A histidine on a beta strand, with acidic side chains and an arginine nearby, marks this site on a PaaI family thioesterase. The binder is a nanobody, numbered sequentially along its chain rather than by an antibody scheme. All structures and effects on binding described here come from a prediction model, with no laboratory test behind them.

Target sequence: MSGVTVKPEEILRDNFAPWVLELGLVPEEVGEDGAVLRLPWSERLAREGGALSGQALMAAADTTVVIAVSAAKGAFVPMTTVQLSTSFQRPVVGRDVLVHARLTKLGRTLAFAEIDMTADSKIVAHATAVYAIIG

Starting nanobody: QVQLVESGGGLVQPRGSLRLSCAASGFVSSIRLMSWYRQAPGKEREMVSTINLWLGYANYSDSVKGRFTISRDNAKNTVYLHMNSLKPEDTAVYYCNADDGNDSPWGQGTQVTVSS

A model of the two together, with the target as the first chain:
């Protein structure tokens, strides 16, 4: 990720509620138009039946887009989620999830993103999102 | 209804290079991920590299990171595995896999043999 100077670990630490931090997201790549964060497997994020909860996946996707937008802007920017639409396509058990977010449009007031979530090199969920940039 | 055809395998000396190709045909517009896997005799099939065709992100197993590169040519519906610094332990049948979030078809495989 040459050319990007944003420190995603600091953005995560400094700008999210404690329960979001408890997801344990690990930045893997941050670029000019996207980010990849890893959601480590944790039994506490599983729903009844043992599969990773949709809420954890949605929270991971939402957080990853905030990282991607902040990196593209060069610093954390306040934003609010307008829309996050997620399709859950495969259950996840005992595997880390890679959350791949790409900004499809980044304006002054709106950001649009697509997100693929993968485990074992298979799509497990897909999302689209819109964010209002407040600042 | 996606068909995958691998090519480019063969016999190569240690520290040599090969480029594998996987050409996709049929209903290719739904494919989101393409991956390379390999299976050595007596071992389980293991992931080598994956590329997201829409978002452009790639990842690699630890055993090949820094030596192998996955790339795509969307106009030809083809992904490549560029293999450098080959070692005898890279000897395997290499398989291409495509994923659209529902089905995950496999190619027939191409043999890579790295001689001692």
């Amino acid at each position: 990720m040459s050319g990007v100077t944003v420190k995603p670990e600091e953005i995560l630490r400094d700008n999210f509620a404690p329960w979001v931090l408890e997801l344990g997201l690990v930045p893997e790549e941050v670029g000019e138009d996207g980010a990849v964060l890893r959601l480590p497997w944790s039994e506490r994020l599983a729903r009844e039946g043992g599969a990773l909860s949709g809420q954890a996946l949605m929270a991971a996707a939402d957080t990853t887009v905030v990282i991607a937008v902040s990196a593209a802007k060069g610093a954390f920017v306040p934003m609010t989620t307008v829309q996050l639409s997620t399709s859950f396509q495969r259950p996840v058990v005992g595997r880390d999830v890679l959350v791949h977010a790409r900004l499809t449009k980044l304006g002054r007031t709106l950001a649009f993103a697509e997100i693929d979530m993968t485990a074992d090199s298979k799509i497990v969920a897909h999302a689209t999102a819109v964010y209002a940039i407040i600042g | 209804q996606v068909q995958l055809v691998e090519s480019g395998g063969g016999l190569v000396q240690p520290r040599g290079s090969l480029r594998l190709s996987c050409a996709a045909s049929g209903f290719v517009s739904s494919i989101r991920l393409m991956s390379w896997y390999r299976q050595a005799p007596g071992k389980e099939r293991e992931m080598v590299s994956t590329i997201n065709l829409w978002l452009g992100y790639a990842n690699y197993s630890d055993s090949v990171k820094g030596r192998f590169t996955i790339s795509r040519d969307n106009a030809k519906n083809t992904v490549y595995l560029h293999m450098n610094s080959l070692k005898p332990e890279d000897t395997a049948v290499y398989y291409c896999n495509a994923d659209d979030g529902n089905d995950s078809p496999w190619g027939q495989g191409t043999q890579v043999t790295v001689s001692s």

In the starting model, the binder's CDR2 lies against target H100, while CDR1 reaches target D116 and the stretch from S121 to I123. CDR3 reaches target R90. Each candidate is compared with the working design, the best so far.

## Candidate 1

What happens when CDR3 takes N97R, D99R and D103Y?

Result: The candidate is far inferior by the score and has no reliable pose. Binder N97 and D103 only graze the target, but D99 forms a salt bridge with target R90, packs against K122 and hydrogen-bonds to the I123 backbone. Arginines near these basic residues may be repelled, though no edit is tested alone.

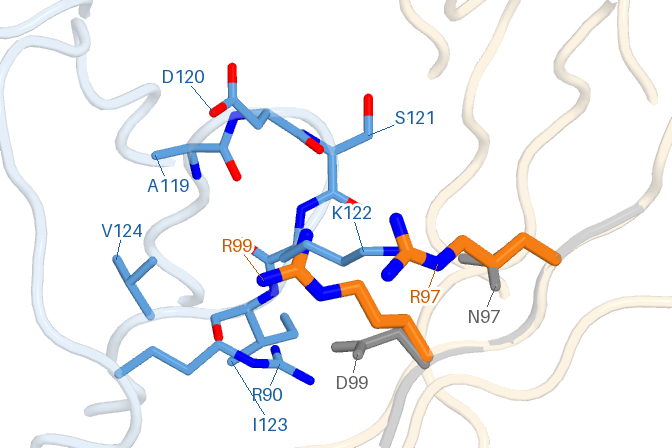
D99R and N97R are laid onto the earlier pose near target R90, K122 and I123, with old side chains gray, new ones orange and target residues blue. Throughout, dashed lines are the polar contacts of just the one model drawn; a bond that most other predictions lack is treated as absent in the text.

## Candidate 2

How do L55Q in CDR2 and D99E and S104Q in CDR3 fare?

Result: They underperform badly in silico, leaving the placement uncertain. Binder L55 rests on target H100, R102 and D116, and binder S104 hydrogen-bonds to target K122. D99E keeps its charge but lengthens the side chain. Any of the three could disturb the fit.

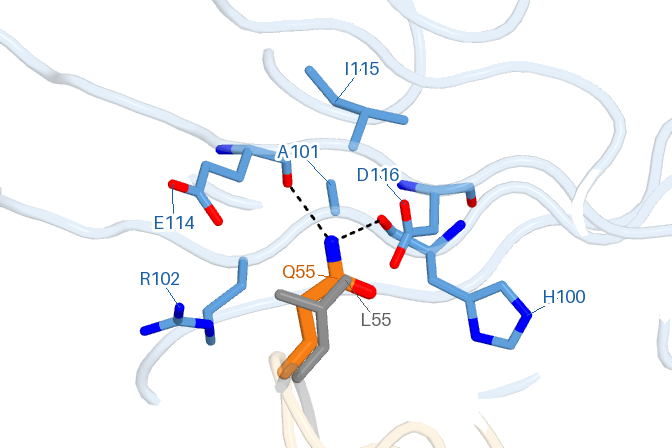
L55Q is shown near target H100, R102 and D116.

## Candidate 3

What follows from L33D in CDR1 with Y57F and N59H in CDR2?

Result: The set is expected to hurt greatly, and no dependable pose emerges. Binder L33 packs against target T118, S121, K122 and I123, where a charge may be costly to bury. Phenylalanine lacks the hydroxyl of binder Y57, which hydrogen-bonds to the backbone of target A35 and A101. Binder N59 has little contact to lose.

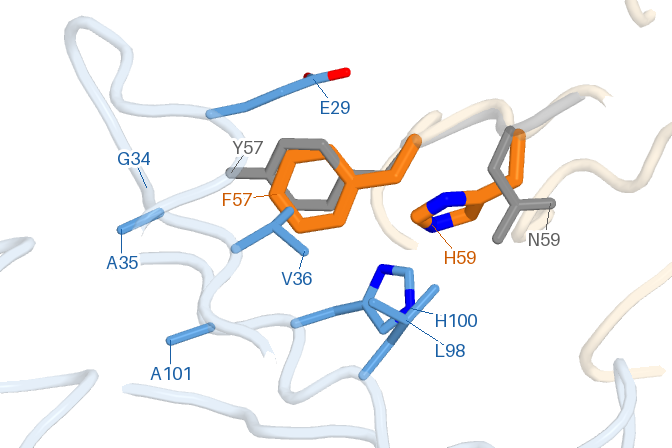
Y57F and N59H are laid onto the earlier pose near target A35, L98, H100 and A101.

## Candidate 4

What about T50S and N59F in CDR2 with D99Y in CDR3?

Result: The score is essentially level, and the working design stays. In a shifted pose, binder F59 packs against target L98, H100 and S121, and binder R32 gains a salt bridge to target E114. However, binder S50 loses the hydrogen bond to target S121, and binder Y99 gives up the R90 salt bridge, packing only on target I123. Gains and losses appear to cancel.

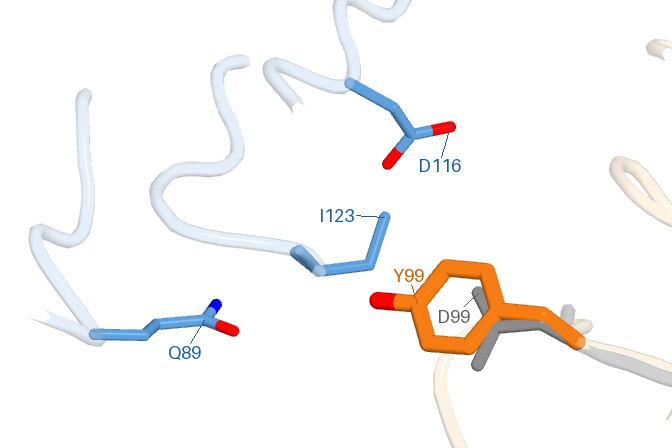
D99Y is shown near target Q89, D116 and I123, with the old binder laid onto the new pose.

## Candidate 5

What does D100E do alone in CDR3?

Result: It is inferior by the score, with no trustworthy pose. Binder D100 has no steady contact with the target, so the contacts do not explain the loss.

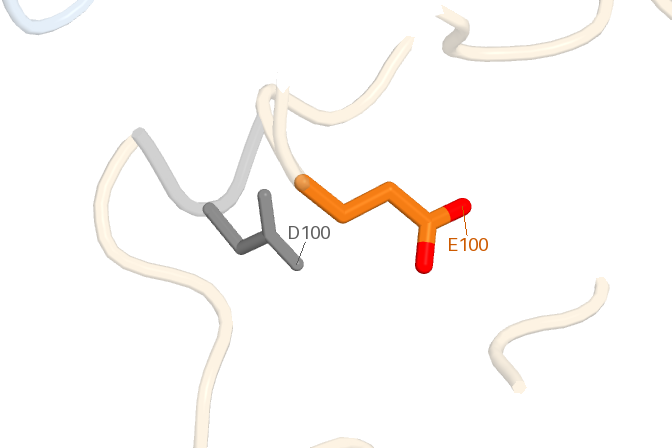
D100E is shown with no target residue close enough to be drawn.

## Candidate 6

How do N52M and L55R in CDR2 perform with G101P in CDR3?

Result: The candidate outperforms the working design in silico and replaces it, carrying all three edits forward. The pose shifts. Binder R55 leaves the leucine's packing site and forms salt bridges with target E29 and D33. Binder M52 trades a hydrogen bond to target D116 for packing on H100 and D116, while binder W54 settles against target D33 and R102. Binder P101 only brushes the target. Charge pairing plausibly helps, but the credit cannot be divided.

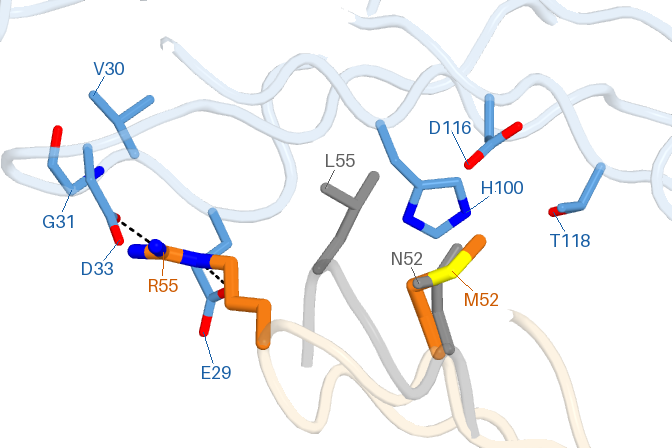
L55R and N52M are shown near target E29, D33, H100 and D116, with the old binder laid onto the new pose.

## Candidate 7

What is the effect of Y57K in CDR2?

Result: It is expected to hurt severely, and the model cannot place the binder with confidence. Binder Y57 now hydrogen-bonds to target E28 and packs against E28, E29, V36 and H100. Lysine complements the glutamates in charge, but probably cannot replace the ring's broad surface.

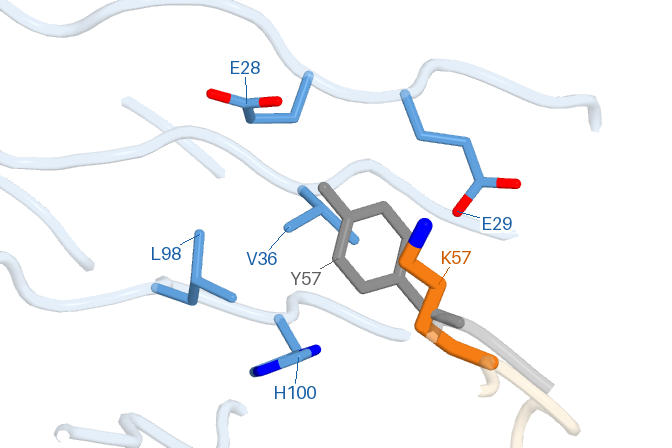
Y57K is shown near target E28, E29, V36 and H100.

## Candidate 8

How does S35N in CDR1 compare?

Result: It is superior by the score and joins the working design. Binder S35 scarcely reaches target S121, whereas asparagine packs against it and hydrogen-bonds to its backbone. Binder T50 loses its own hydrogen bond and packing there, so the slightly longer amide seems to make the more useful contact.

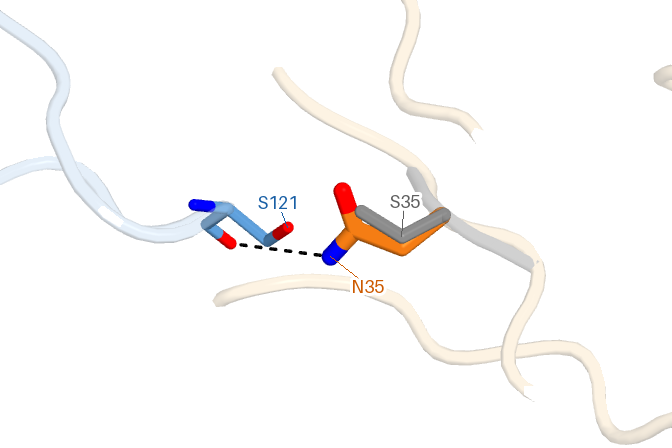
S35N is shown beside target S121.

## Candidate 9

What comes of L33I in CDR1?

Result: It underperforms in silico. Binder L33 packs against target S121, K122 and I123, but isoleucine keeps only S121. Binder N35 and framework Y37 also lose their packing on that serine. The two side chains are similarly hydrophobic, so branching closer to the backbone probably spoils the fit.

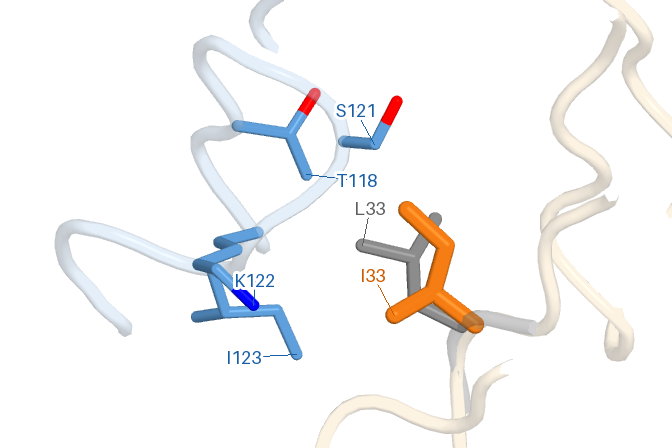
L33I is shown near target S121, K122 and I123.

## Candidate 10

What happens with R55Y in CDR2?

Result: The edit is expected to hurt. Tyrosine packs against target E29, G34 and V36 and hydrogen-bonds to the backbone of G31 and G34, but the salt bridges to E29 and D33 disappear. Pairing with these acids seems worth more than the added neutral contacts.

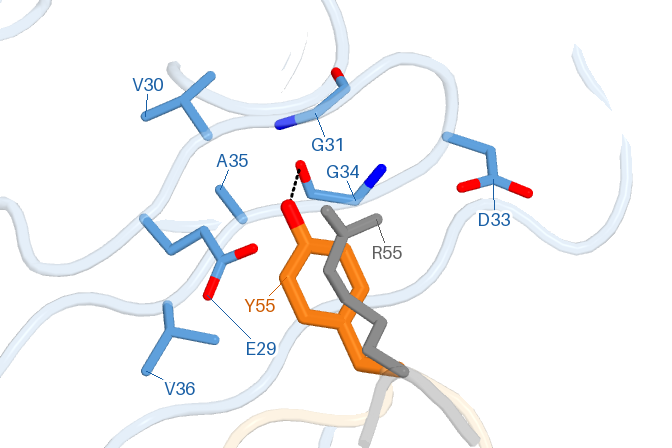
R55Y is shown near target E29, G31, D33 and G34.

## Candidate 11

How does CDR2 respond to T50V, W54F and Y57I?

Result: The candidate is markedly inferior by the score and finds no reliable pose. Binder T50 hardly meets the target, while W54 packs on target D33, A101 and R102. Removing the ring of binder Y57 from target V36 and H100 is a plausible cause, given Y57K, but it is not isolated here.

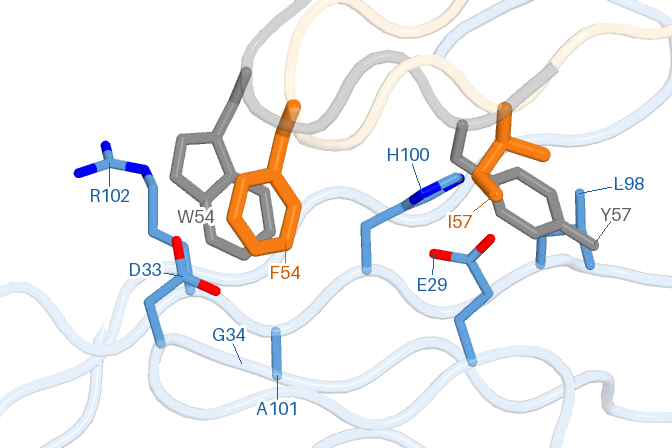
W54F and Y57I are shown near target E29, D33, H100 and R102.

## Candidate 12

What does L33H do in CDR1?

Result: It underperforms by a wide margin in silico, with its placement unresolved. A flat, polar ring probably fits poorly where leucine meets target S121, K122 and I123. Together with L33I, this suggests that both shape and nonpolar character matter.

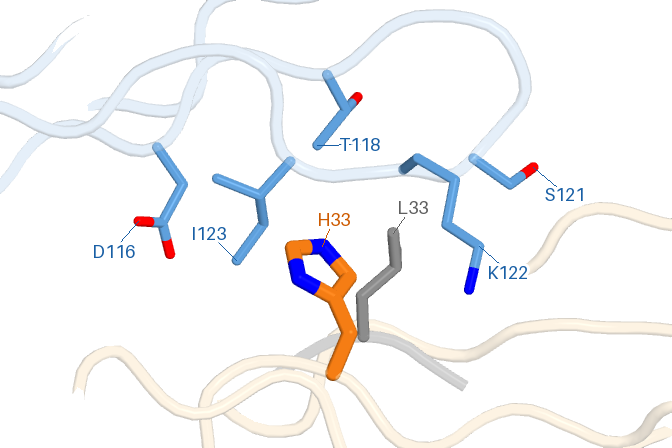
L33H is shown near target T118, S121, K122 and I123.

## Candidate 13

How do R32E in CDR1 and Y57F in CDR2 fare together?

Result: The pair is expected to hurt greatly and yields no convincing pose. Binder R32 packs on target D116 and I123 and forms a salt bridge with D116, so glutamate would set like charges together. Y57F keeps the ring that meets target V36 and H100 but drops its hydroxyl. Repulsion is a likely cause, though either edit may contribute.

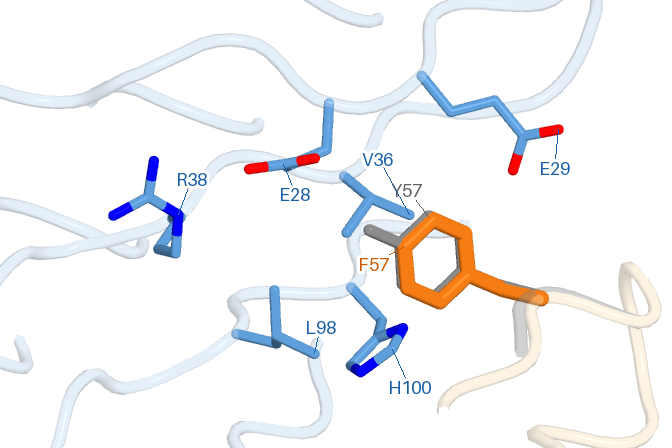
Y57F is shown near target E28, E29, V36 and H100.

## Candidate 14

What follows from T50Q and R55K in CDR2?

Result: The candidate is far inferior by the score, and its pose is uncertain. Lysine retains the charge that binder R55 offers target E29 and D33. Glutamine adds length where binder T50 just grazes target S121, and might crowd that spot. This pair alone cannot separate the two effects.

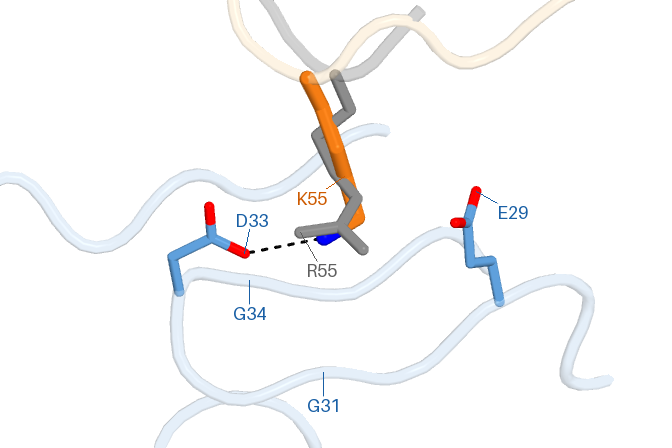
R55K is shown near target E29 and D33.

## Candidate 15

What about N35Y in CDR1 with Y57R and N59G in CDR2?

Result: They underperform heavily in silico. Binder R57 forms salt bridges with target E28 and E29 and packs on L98, but loses V36 and H100. Binder Y35 loses the backbone hydrogen bond to target S121, and G59 offers almost no contact. Binder L33 and Y37 also lose their packing on S121, and binder D99 its salt bridge to target R90. The new charge pairs apparently cannot cover these losses.

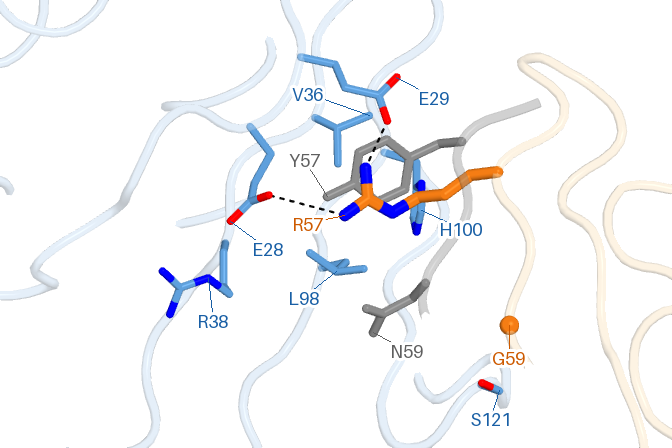
Y57R and N59G are shown near target E28, E29, L98 and H100.

## Candidate 16

How do N35L in CDR1 and D99F in CDR3 compare?

Result: They are expected to hurt severely, with no dependable pose. Leucine lacks the amide of binder N35, which bonds to the target S121 backbone, and phenylalanine cannot form a salt bridge with target R90. Both polar losses may matter, although candidate 4 tolerates an aromatic at binder position 99 in a different setting.

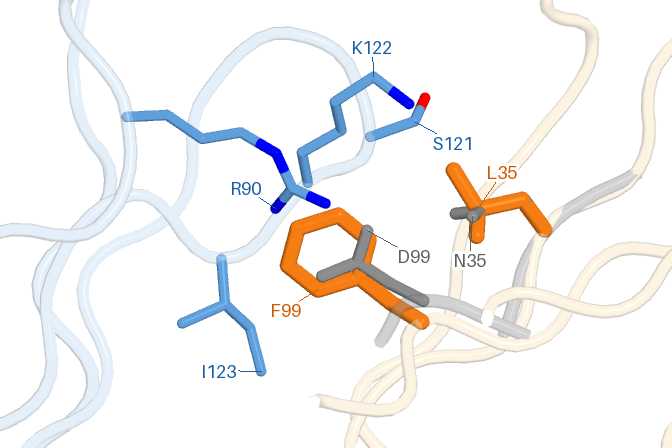
D99F and N35L are laid onto the earlier pose near target R90, S121, K122 and I123.

## Candidate 17

What does R55K do by itself?

Result: It performs about equally in silico, and arginine stays. Lysine keeps the salt bridge to target D33 and packs against E29, so either cation seems to serve. This points to T50Q, alone or in combination, as the problem in candidate 14.

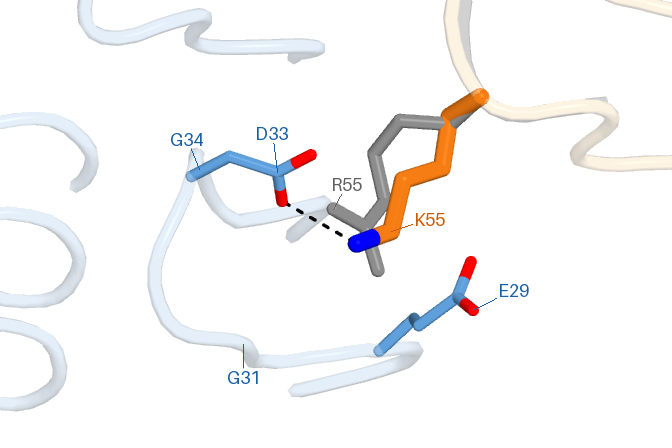
R55K is shown beside target E29, G31, D33 and G34.

## Candidate 18

What happens when W54F in CDR2 accompanies D100E in CDR3?

Result: The pair is superior by the score, and both edits are kept. Binder F54 packs only on target R102, releasing D33 and A101. Binder R55 adds packing on target D33 and a hydrogen bond to the G34 backbone, perhaps using room freed by the smaller ring. Binder E100 gains a backbone hydrogen bond with target R90, and binder T50 packs on target S121 again, while binder Y57 loses target E28. Both edits appear in earlier losing candidates, so context seems to matter, and neither earns sole credit.

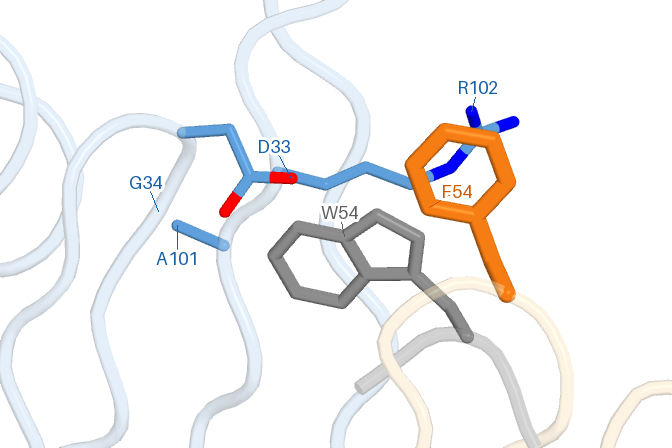
W54F is shown near target D33, G34, A101 and R102.

## What the predictions favor

Candidate 18 is the best design overall, carrying S35N, N52M, W54F, L55R, D100E and G101P. It is far superior to the start by the score, and its predicted interface is moderately confident.

Final nanobody: QVQLVESGGGLVQPRGSLRLSCAASGFVSSIRLMNWYRQAPGKEREMVSTIMLFRGYANYSDSVKGRFTISRDNAKNTVYLHMNSLKPEDTAVYYCNADEPNDSPWGQGTQVTVSS

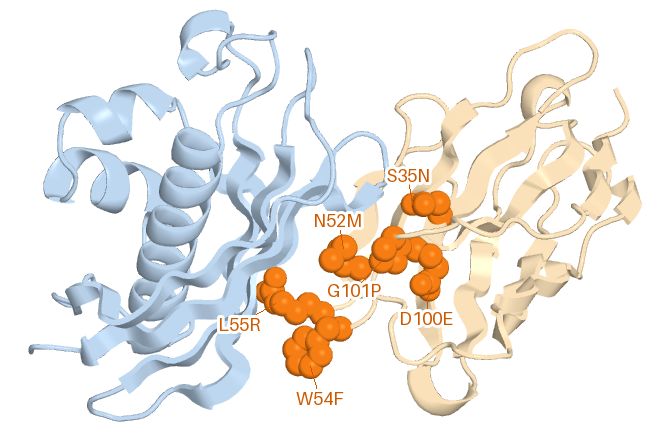
The final complex shows the target in pale blue and the binder in pale orange, with side chains that differ from the start as orange spheres.

Single edits give the clearest guidance. The predictions favor arginine or lysine at binder position 55, facing target E29 and D33, and tyrosine at binder position 57, over target V36 and H100. Around target S121 to I123, they favor leucine at binder position 33 and asparagine at 35, whose amide can reach the target backbone.

Other preferences rest on grouped edits and are less certain. Binder R32 pairs with target D116, and binder D99, supported by E100, engages target R90. Binder M52 and F54 supply packing against target H100 and R102 respectively, and a small side chain appears to suit binder position 50.

The predictions argue against trading the ring at binder position 57 for a charge, losing the cation at 55, or putting isoleucine or histidine at 33. More tentatively, they disfavor bulk at binder positions 35 and 50, and charge reversals opposite target D116 or R90.